The target is a TlpA family protein disulfide reductase from Photobacterium.

Target sequence: MIKKMTLLTLLLGGLLNTPFSYAFEDAYGKALSWQGQWKVVNYWAEWCGPCRREIPAFNQLSAELDGQVMMVGVNFDSLTGQALIETMERLNIRFPVLDEPSKIKANLPQPVVLPTTYIVNPQGEPVKMLVGEQSRQDIQKALAAAQSAT

Starting binder, an 84-residue minibinder: SEESEEQIEEVEEFLVLIDLNANKWFKLMESAVEQVVEKYKKMDKDTLKEALEKMKENLKKTKNPKAKKLLKKLIKEAEKRLKK

Co-folded model of the target and the binder:
């Protein structure tokens, strides 16, 4: 019994020690990669009126750009798990939302204003910061400008 | 007006972002400054004068050289728009 638990512990420890890029996950456990795609990253909170007004446009863009540009939300209050899912359902959020928002704090400027939207290039670098409420057209213009500068 | 108050609040919030992000994110903040400057075209001059006073007050308190550079750009462009 003790030998089997020790062997199992060593195997799990070996896997945990393997250097790898930990994939970010959305609220439903789907893997999200920070690199490889253009991303539109939107910080939001349930208490934020302008954030709630943006949701239909972000849902529409997410559906239109699926497979080309990743539209991803980040909850400013750092909700995770079931609490995050319930909030997304109340707000009719249909774009992916990051389940562990603390994991990207080093990758983006510190947001203090909501909503804040970042355009992130395929290398994972933020190249545009859009402060305040954005229309669908505002986001499309910022994407085009960022992609053209590459 | 409510629109004018919202515009001033957005500027004040942007000044906080400059203070927090000027060192690590300087180039990103330069791009954001240009976007804010473009919004001056949509502000009436009385509202822009009030925003300018907030920027100048903030500059007096700012010690970070990179944050100062960004603030001085905001101020210069606001003064340029108000001059004529």
């Amino acid at each position: 019994m003790i030998k089997k638990m020790t062997l199992l512990t060593l195997l799990l420890g070996g896997l945990l020690n393997t250097p790898f890029s930990y994939a970010f996950e959305d609220a439903y456990g789907k893997a999200l990669s920070w690199q490889g795609q253009w991303k539109v990253v939107n910080y939001w909170a349930e208490w934020c009126g302008p954030c709630r007004r943006e949701i239909p446009a972000f849902n529409q863009l997410s559906a239109e750009l699926d497979g080309q540009v990743m539209m991803v939300g980040v909850n400013f209050d750092s909700l995770t798990g079931q609490a995050l899912i319930e909030t997304m359902e109340r707000l009719n959020i249909r774009f992916p939302v990051l389940d562990e928002p603390s994991k990207i704090k080093a990758n983006l400027p510190q947001p203090v204003v909501l909503p804040t939207t970042y355009i992130v290039n395929p290398q994972g670098e933020p190249v545009k910061m859009l402060v305040g409420e954005q229309s669908r057209q505002d986001i499309q213009k910022a994407l085009a400008a960022a992609q053209s500068a590459t | 007006s409510e629109e004018s108050e919202e515009q001033i609040e957005e500027v004040e919030e942007f000044l906080v972002l400059i203070d927090l992000n000027a060192n690590k994110w300087f180039k990103l903040m330069e791009s954001a400054v240009e976007q804010v400057v473009e919004k001056y075209k949509k502000m009436d001059k009385d509202t822009l004068k009030e925003a300018l006073e907030k920027m100048k007050e903030n500059l007096k308190k700012t010690k970070n050289p990179k944050a100062k550079k960004l603030l001085k750009k905001l101020i210069k462009e606001a003064e340029k728009r108000l001059k004529k």

Every structure and outcome here is computed, so each verdict on binding is a prediction that no assay has tested.

Each design is compared with the reference, the best binder so far, initially the starting sequence. Binder E10, in helix 1, has no steady contact with the target. Does E10I improve predicted binding, or is it a liability?

Result: It improves predicted binding and becomes the reference. I10 only grazes target V131, while binder Q35 gains a hydrogen bond to the V131 backbone and binder K24 loses one to target A106. Replacing a charge beside a nonpolar surface may help the binder settle.

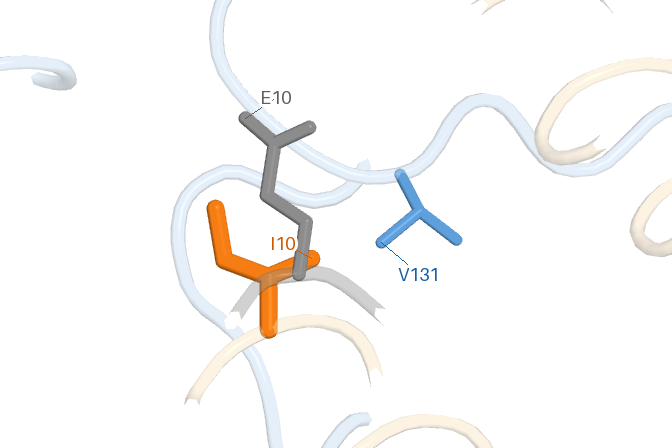
E10I beside target V131, with the old side chain gray, the new one orange and target residues blue. In every panel, a dashed line is a polar contact in that particular model; the text counts only contacts that most of the models share.

Binder K24, in the loop after helix 1, now just brushes target A106. Compared with the reference, does K24R have improved predicted binding?

Result: No, it is on a par, and K24 stays. R24 forms a hydrogen bond to the A106 backbone, but this bond apparently adds little.

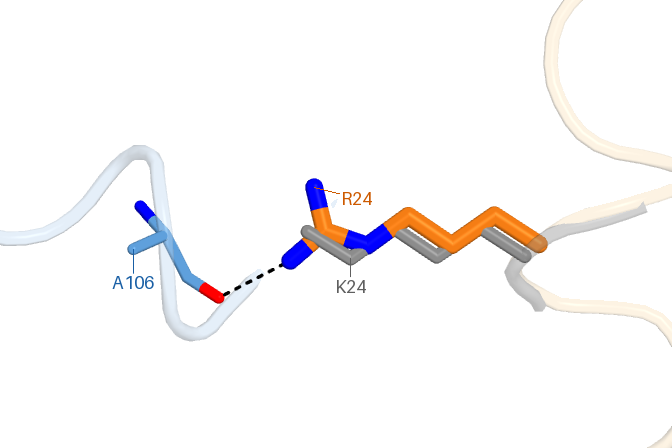
K24R beside target A106.

Binder Q35, in helix 2, rests against target L130 and hydrogen-bonds to the backbone of V131. Is Q35N predicted to be a stronger or weaker binder than the reference?

Result: Much stronger in the prediction, and the mutation is carried forward. N35 keeps both interactions, and binder S31 now packs against target K128 and hydrogen-bonds to the M129 backbone. An amide shorter by one methylene probably lets helix 2 lie closer to this target strand.

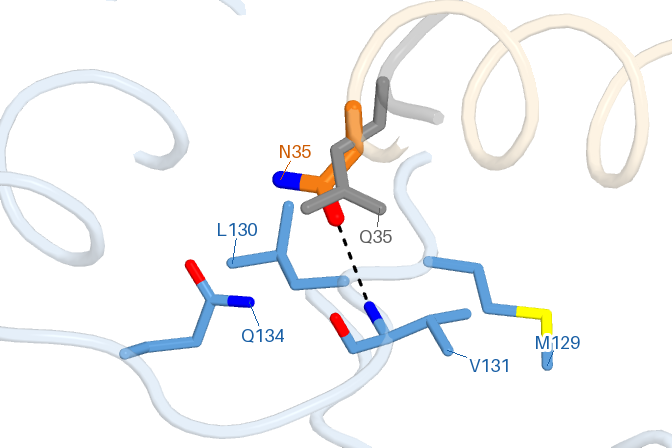
Q35N with target M129, L130, V131 and Q134.

Binder T62 lies in a loop and makes no lasting target contact. Is T62S something you would regret ordering, going by predicted binding?

Result: Probably; predicted binding gets worse, so T62 stays. S62 makes no steady contact either, and the contacts do not explain the decline.

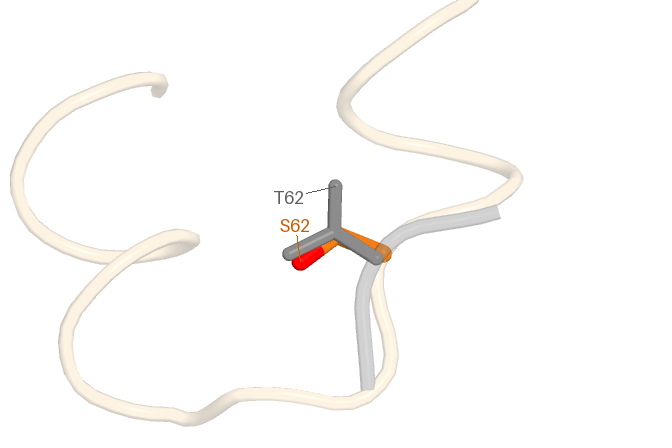
T62S, with no target residue near enough to draw.

Binder A32, in helix 2, sits against target M129. Is modelled binding worse or better with A32S?

Result: Far worse in the model, and A32 is retained. S32 still touches M129 and adds a hydrogen bond to its backbone, but binder S31 switches its own bond from M129 to target V127. The added hydroxyl may compete with S31 and disturb how the helix meets the strand.

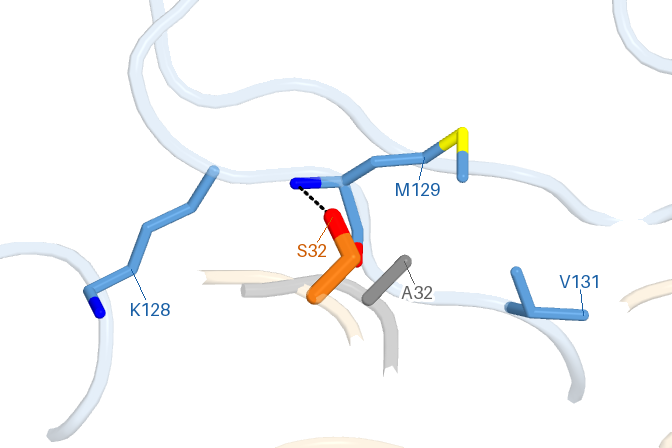
A32S with target K128, M129 and V131.

A32G removes the methyl group that binder A32 rests on target M129. How would you rate its predicted effect on binding?

Result: Neutral, most likely, so the reference is unchanged. G32 hardly reaches M129, but binder M29 now packs against it, perhaps making up for the missing methyl.

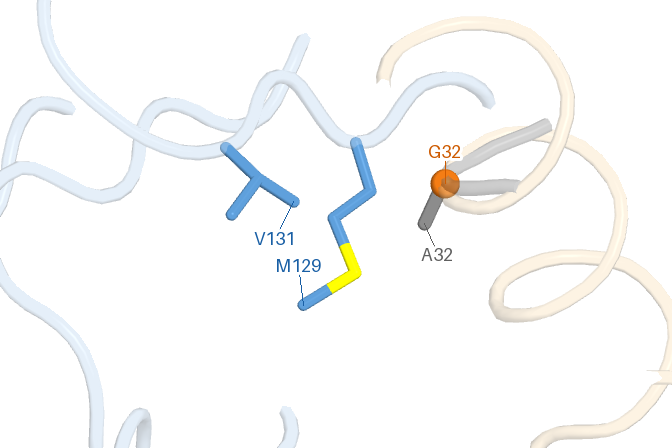
A32G with target M129 and V131.

A32D puts a carboxylate where binder A32 meets target M129. Does it improve predicted binding, or is it a liability?

Result: It is a severe predicted liability and is dropped. No reliable pose emerges, so new contacts cannot be read. A spot that accepts alanine and glycine but suffers with serine probably has little room for a charged group that must shed its water.

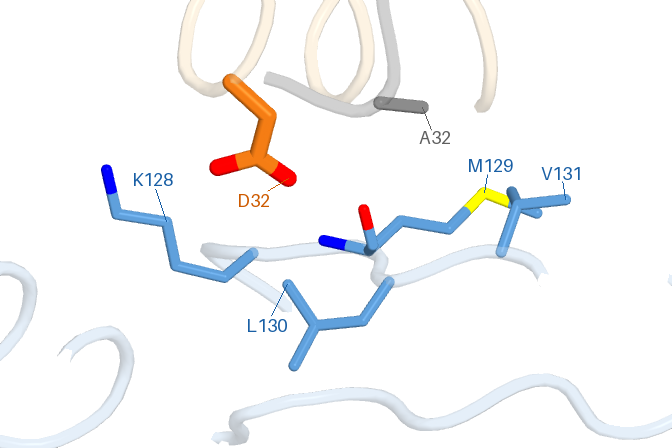
A32D overlaid on the reference pose, with target K128, M129, L130 and V131.

A32P replaces the same binder alanine, beside target M129, with proline. Compared with the reference, does this version have improved predicted binding?

Result: No, predicted binding declines sharply, and alanine remains. Again the model finds no trustworthy pose. Proline lacks the backbone NH that a helix uses for hydrogen bonding, so it may distort helix 2 where it faces the target.

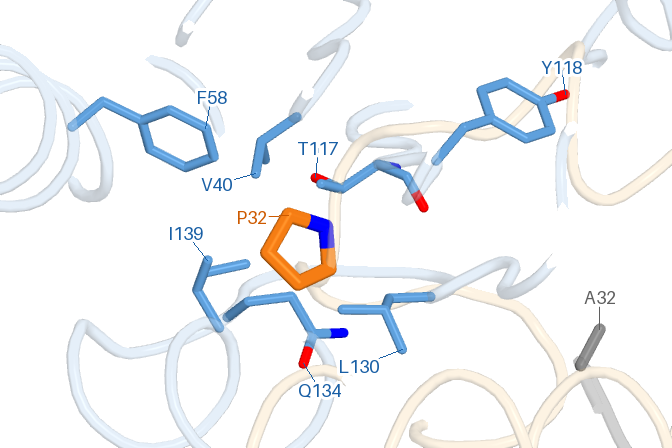
A32P overlaid on the reference pose, with target V40, F58, T117, Y118, L130, Q134 and I139.

Binder K39, farther along helix 2, hydrogen-bonds to the backbone of target E133. Is K39R a stronger or weaker predicted binder than the reference?

Result: Weaker in the prediction, so K39 stays. R39 bonds to the backbone of target V131 instead, and binder S31 loses its bond to target M129. The charge is the same, but the larger guanidinium group may nudge the helix out of position.

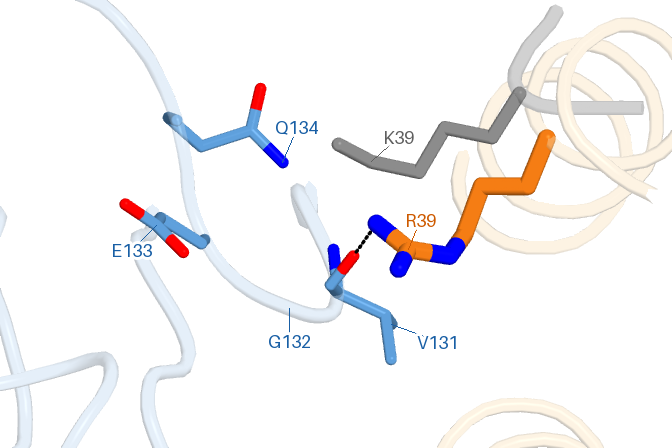
K39R with target V131, G132, E133 and Q134.

Binder L28, in helix 2, nestles among target P109, Y118, P126, V127, K128 and M129. Would you regret ordering L28F, judging by computed binding?

Result: Probably; computed binding gets much worse, and L28 is kept. The pose shifts, leaving F28 against only P109, P126 and V127. Binder L20 and N21 reach target Q110 and K24 bonds to A106, but binder F14 loses target V131 and S31 loses both K128 and M129. The rigid ring seems too large for this hollow.

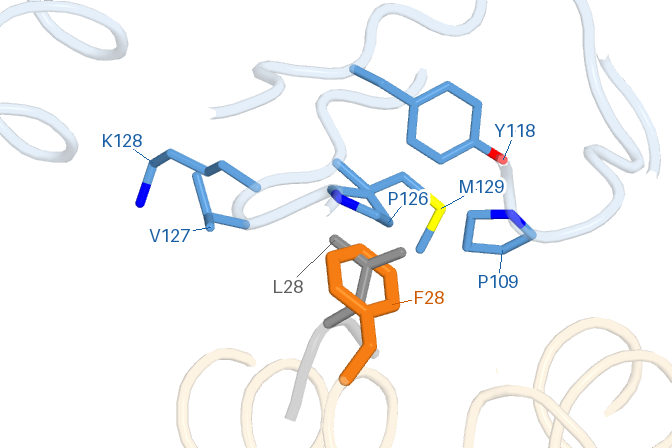
L28F with target P109, Y118, P126, V127, K128 and M129.

Binder E6, early in helix 1, forms a salt bridge with target R53. Is predicted binding worse or better with E6W?

Result: Predicted binding is worse, and E6 stays. W6 leans on target P50, while binder S31 loses its packing against target K128. The new nonpolar contact apparently does not repay the lost charge pair.

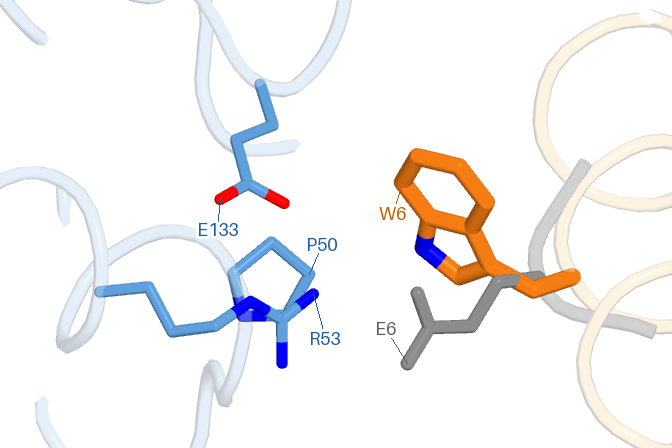
E6W with target P50, R53 and E133.

Binder L17, in helix 1, lies against target P111, V112 and M129. How would you rate L17A for predicted binding?

Result: Beneficial, most likely, and this design becomes the reference. A17 touches only V112, and binder E6 moves close to the like-charged target E133. These changes do not explain the gain, though leucine may have crowded the target loop that carries V112.

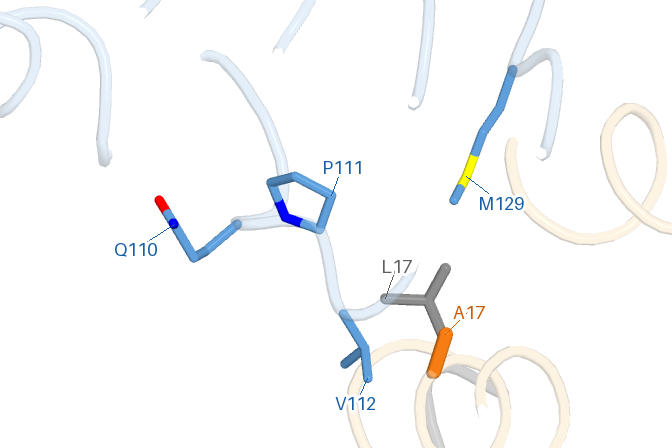
L17A with target Q110, P111, V112 and M129.

Binder N35 packs against target L130 and hydrogen-bonds to the V131 backbone. Does N35H improve predicted binding, or is it a liability?

Result: It is a predicted liability, so N35 remains. H35 keeps the L130 contact but loses the hydrogen bond. Binder E13 gains contact with target V112, while binder S31 lets go of K128 and M129, and V36 of V131. The ring probably cannot match the small amide's fit against the strand.

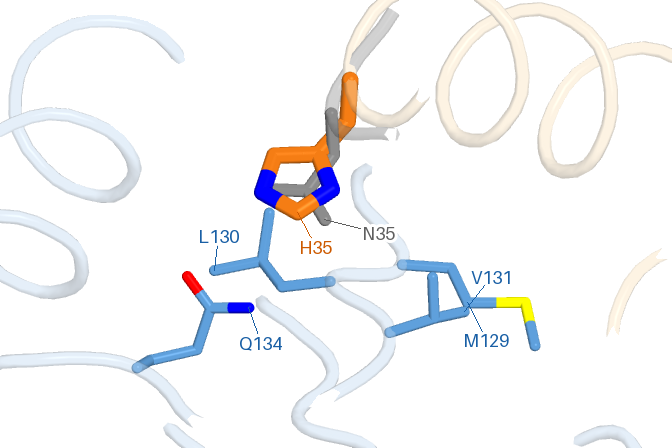
N35H with target M129, L130, V131 and Q134.

Binder A17 touches target V112. Compared with the reference, does A17R have improved predicted binding?

Result: No, predicted binding falls steeply, and A17 is kept. R17 still touches V112 and hydrogen-bonds to the target Q110 backbone, and binder E13 reaches target V113. However, binder I10 loses V113, and S31 loses K128 and M129. With alanine ahead of both leucine and arginine, this position seems short of space.

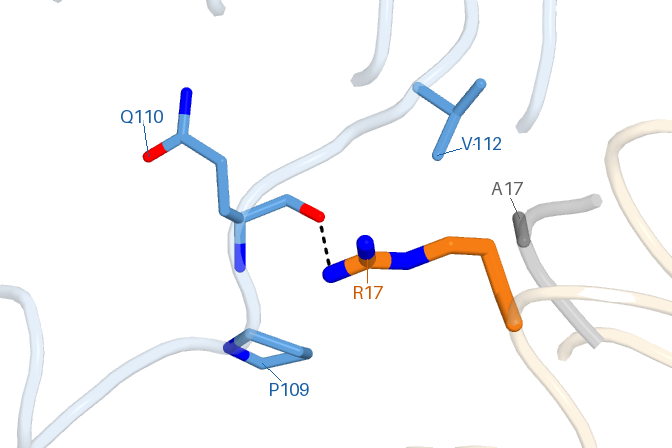
A17R with target P109, Q110 and V112.

Binder K42, in helix 2, makes only glancing contact with target D138. Is K42H predicted to bind more strongly or more weakly than the reference?

Result: Neither; the prediction is about on par, and K42 stays. H42 has no steady target contact, and binder E6 picks up one with target P50. The lysine's brush with D138 probably contributes little.

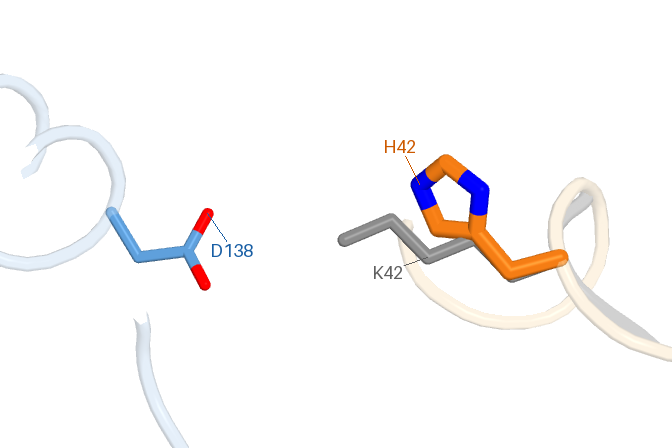
K42H beside target D138.

In the current reference, binder I10 packs against target V113. Is I10W an order you would regret, as far as predicted binding goes?

Result: Probably; predicted binding gets worse, and I10 is retained. W10 lies against target V131 instead. Binder E6 moves away from target E133, but binder V36 loses V131 and S31 loses K128. The bulky indole may push helix 2 aside, suggesting that this site prefers a moderately sized nonpolar residue.

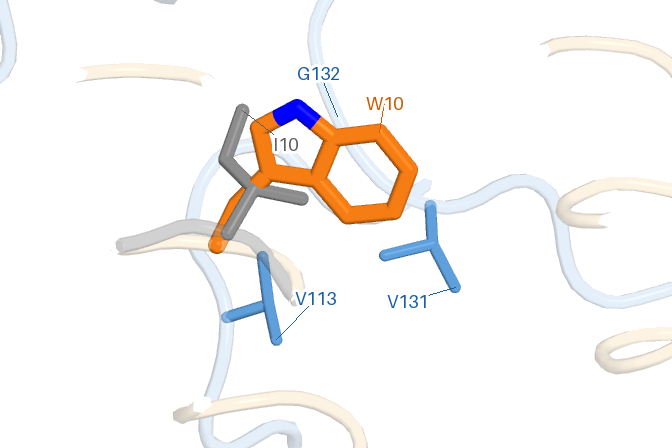
I10W with target V113, V131 and G132.

Binder E38, in helix 2, forms a salt bridge with target K141. Is computed binding worse or better with E38A?

Result: Neither; computed binding is about the same, and the reference stands. A38 has no steady target contact. Salt bridges exposed to water often contribute little, which may be the case here.

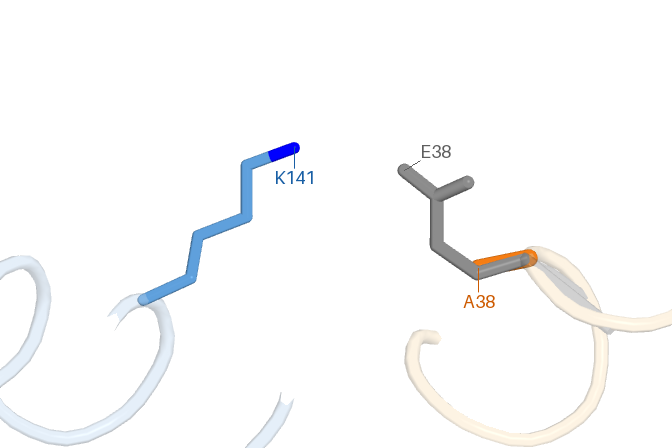
E38A beside target K141.

N35Q restores the original glutamine, now alongside A17, where binder N35 touches target L130 and bonds to the V131 backbone. How would you rate it for predicted binding?

Result: Harmful, most likely, so N35 stays. Q35 makes the same two interactions and binder E13 gains target V113, but binder S31 loses its packing on target K128. This supports the idea that side-chain length at position 35 sets how closely helix 2 approaches.

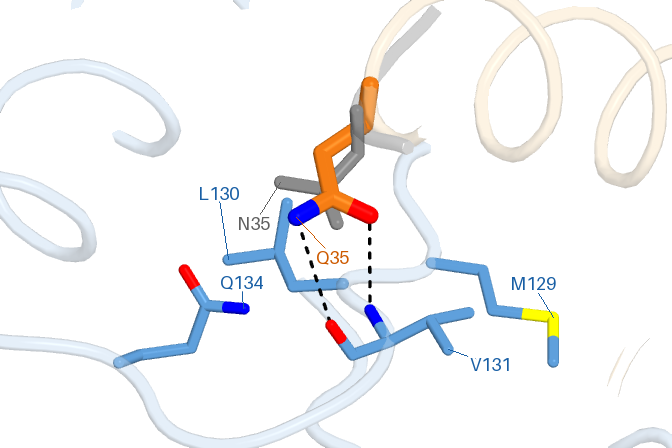
N35Q with target M129, L130, V131 and Q134.

Binder L28 still contacts target P109, Y118 and the stretch from P126 to M129. Does L28V improve predicted binding, or is it a liability?

Result: Neither; it is predicted to be neutral, and L28 is kept. V28 reaches only P109 and P126, while binder N21 gains packing on target P109 and Q110 and a hydrogen bond to the Q110 backbone. These may offset the loss. Unlike phenylalanine, the smaller residue is tolerated.

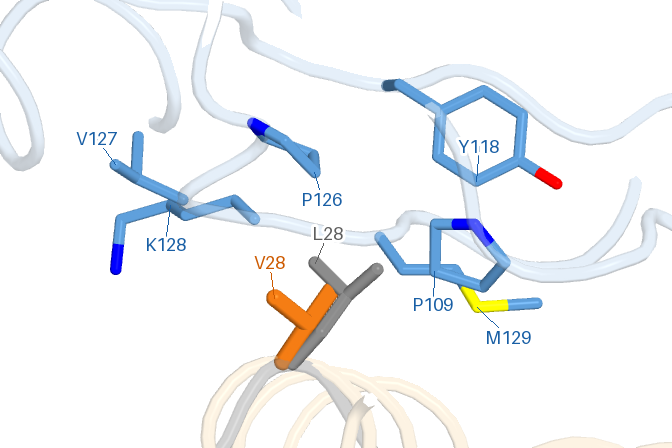
L28V with target P109, Y118, P126, V127, K128 and M129.

The best design overall carries E10I, L17A and Q35N. It is predicted to bind far better than the starting binder, with a confidently modelled interface.

Final sequence: SEESEEQIEIVEEFLVAIDLNANKWFKLMESAVENVVEKYKKMDKDTLKEALEKMKENLKKTKNPKAKKLLKKLIKEAEKRLKK

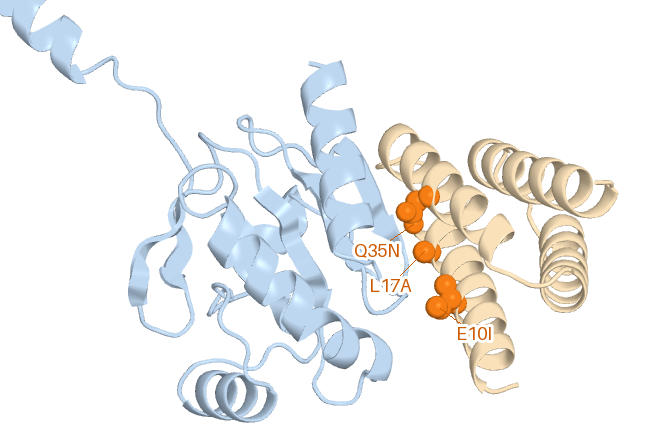
The whole final complex, with the target pale blue, the binder pale orange and the side chains that differ from the start as orange spheres.

The predictions favor a binder whose helix 2 lies snugly along the target strand from V127 to V131. Binder position 35 does best with asparagine, which bonds to the V131 backbone, and position 32 needs alanine or glycine against M129. Leucine or valine suits position 28, next to the contacts that binder W25 makes with target N107 to P109 and P126. Lysine at 39 reaches the target backbone at V131 and E133. Binder S31 is a useful sign of fit, since most of the poorer designs lose its contact with K128, its bond to M129, or both.

On helix 1, the predictions favor isoleucine at 10 against target V113, alanine at 17 against V112, and glutamate at 6 paired with R53. Binder F14, V16, M29 and V36 add nonpolar contacts but, like W25 and S31, are not tested by mutation. The charges at binder positions 38 and 42 appear dispensable, each taken singly.

The predictions disfavor large side chains at binder positions 6, 10 and 17, phenylalanine at 28, serine, aspartate or proline at 32, glutamine or histidine at 35, and arginine at 39. Serine at 62 also fares worse, for no visible reason. On this target, a close fit appears to matter more than an extra hydrogen bond.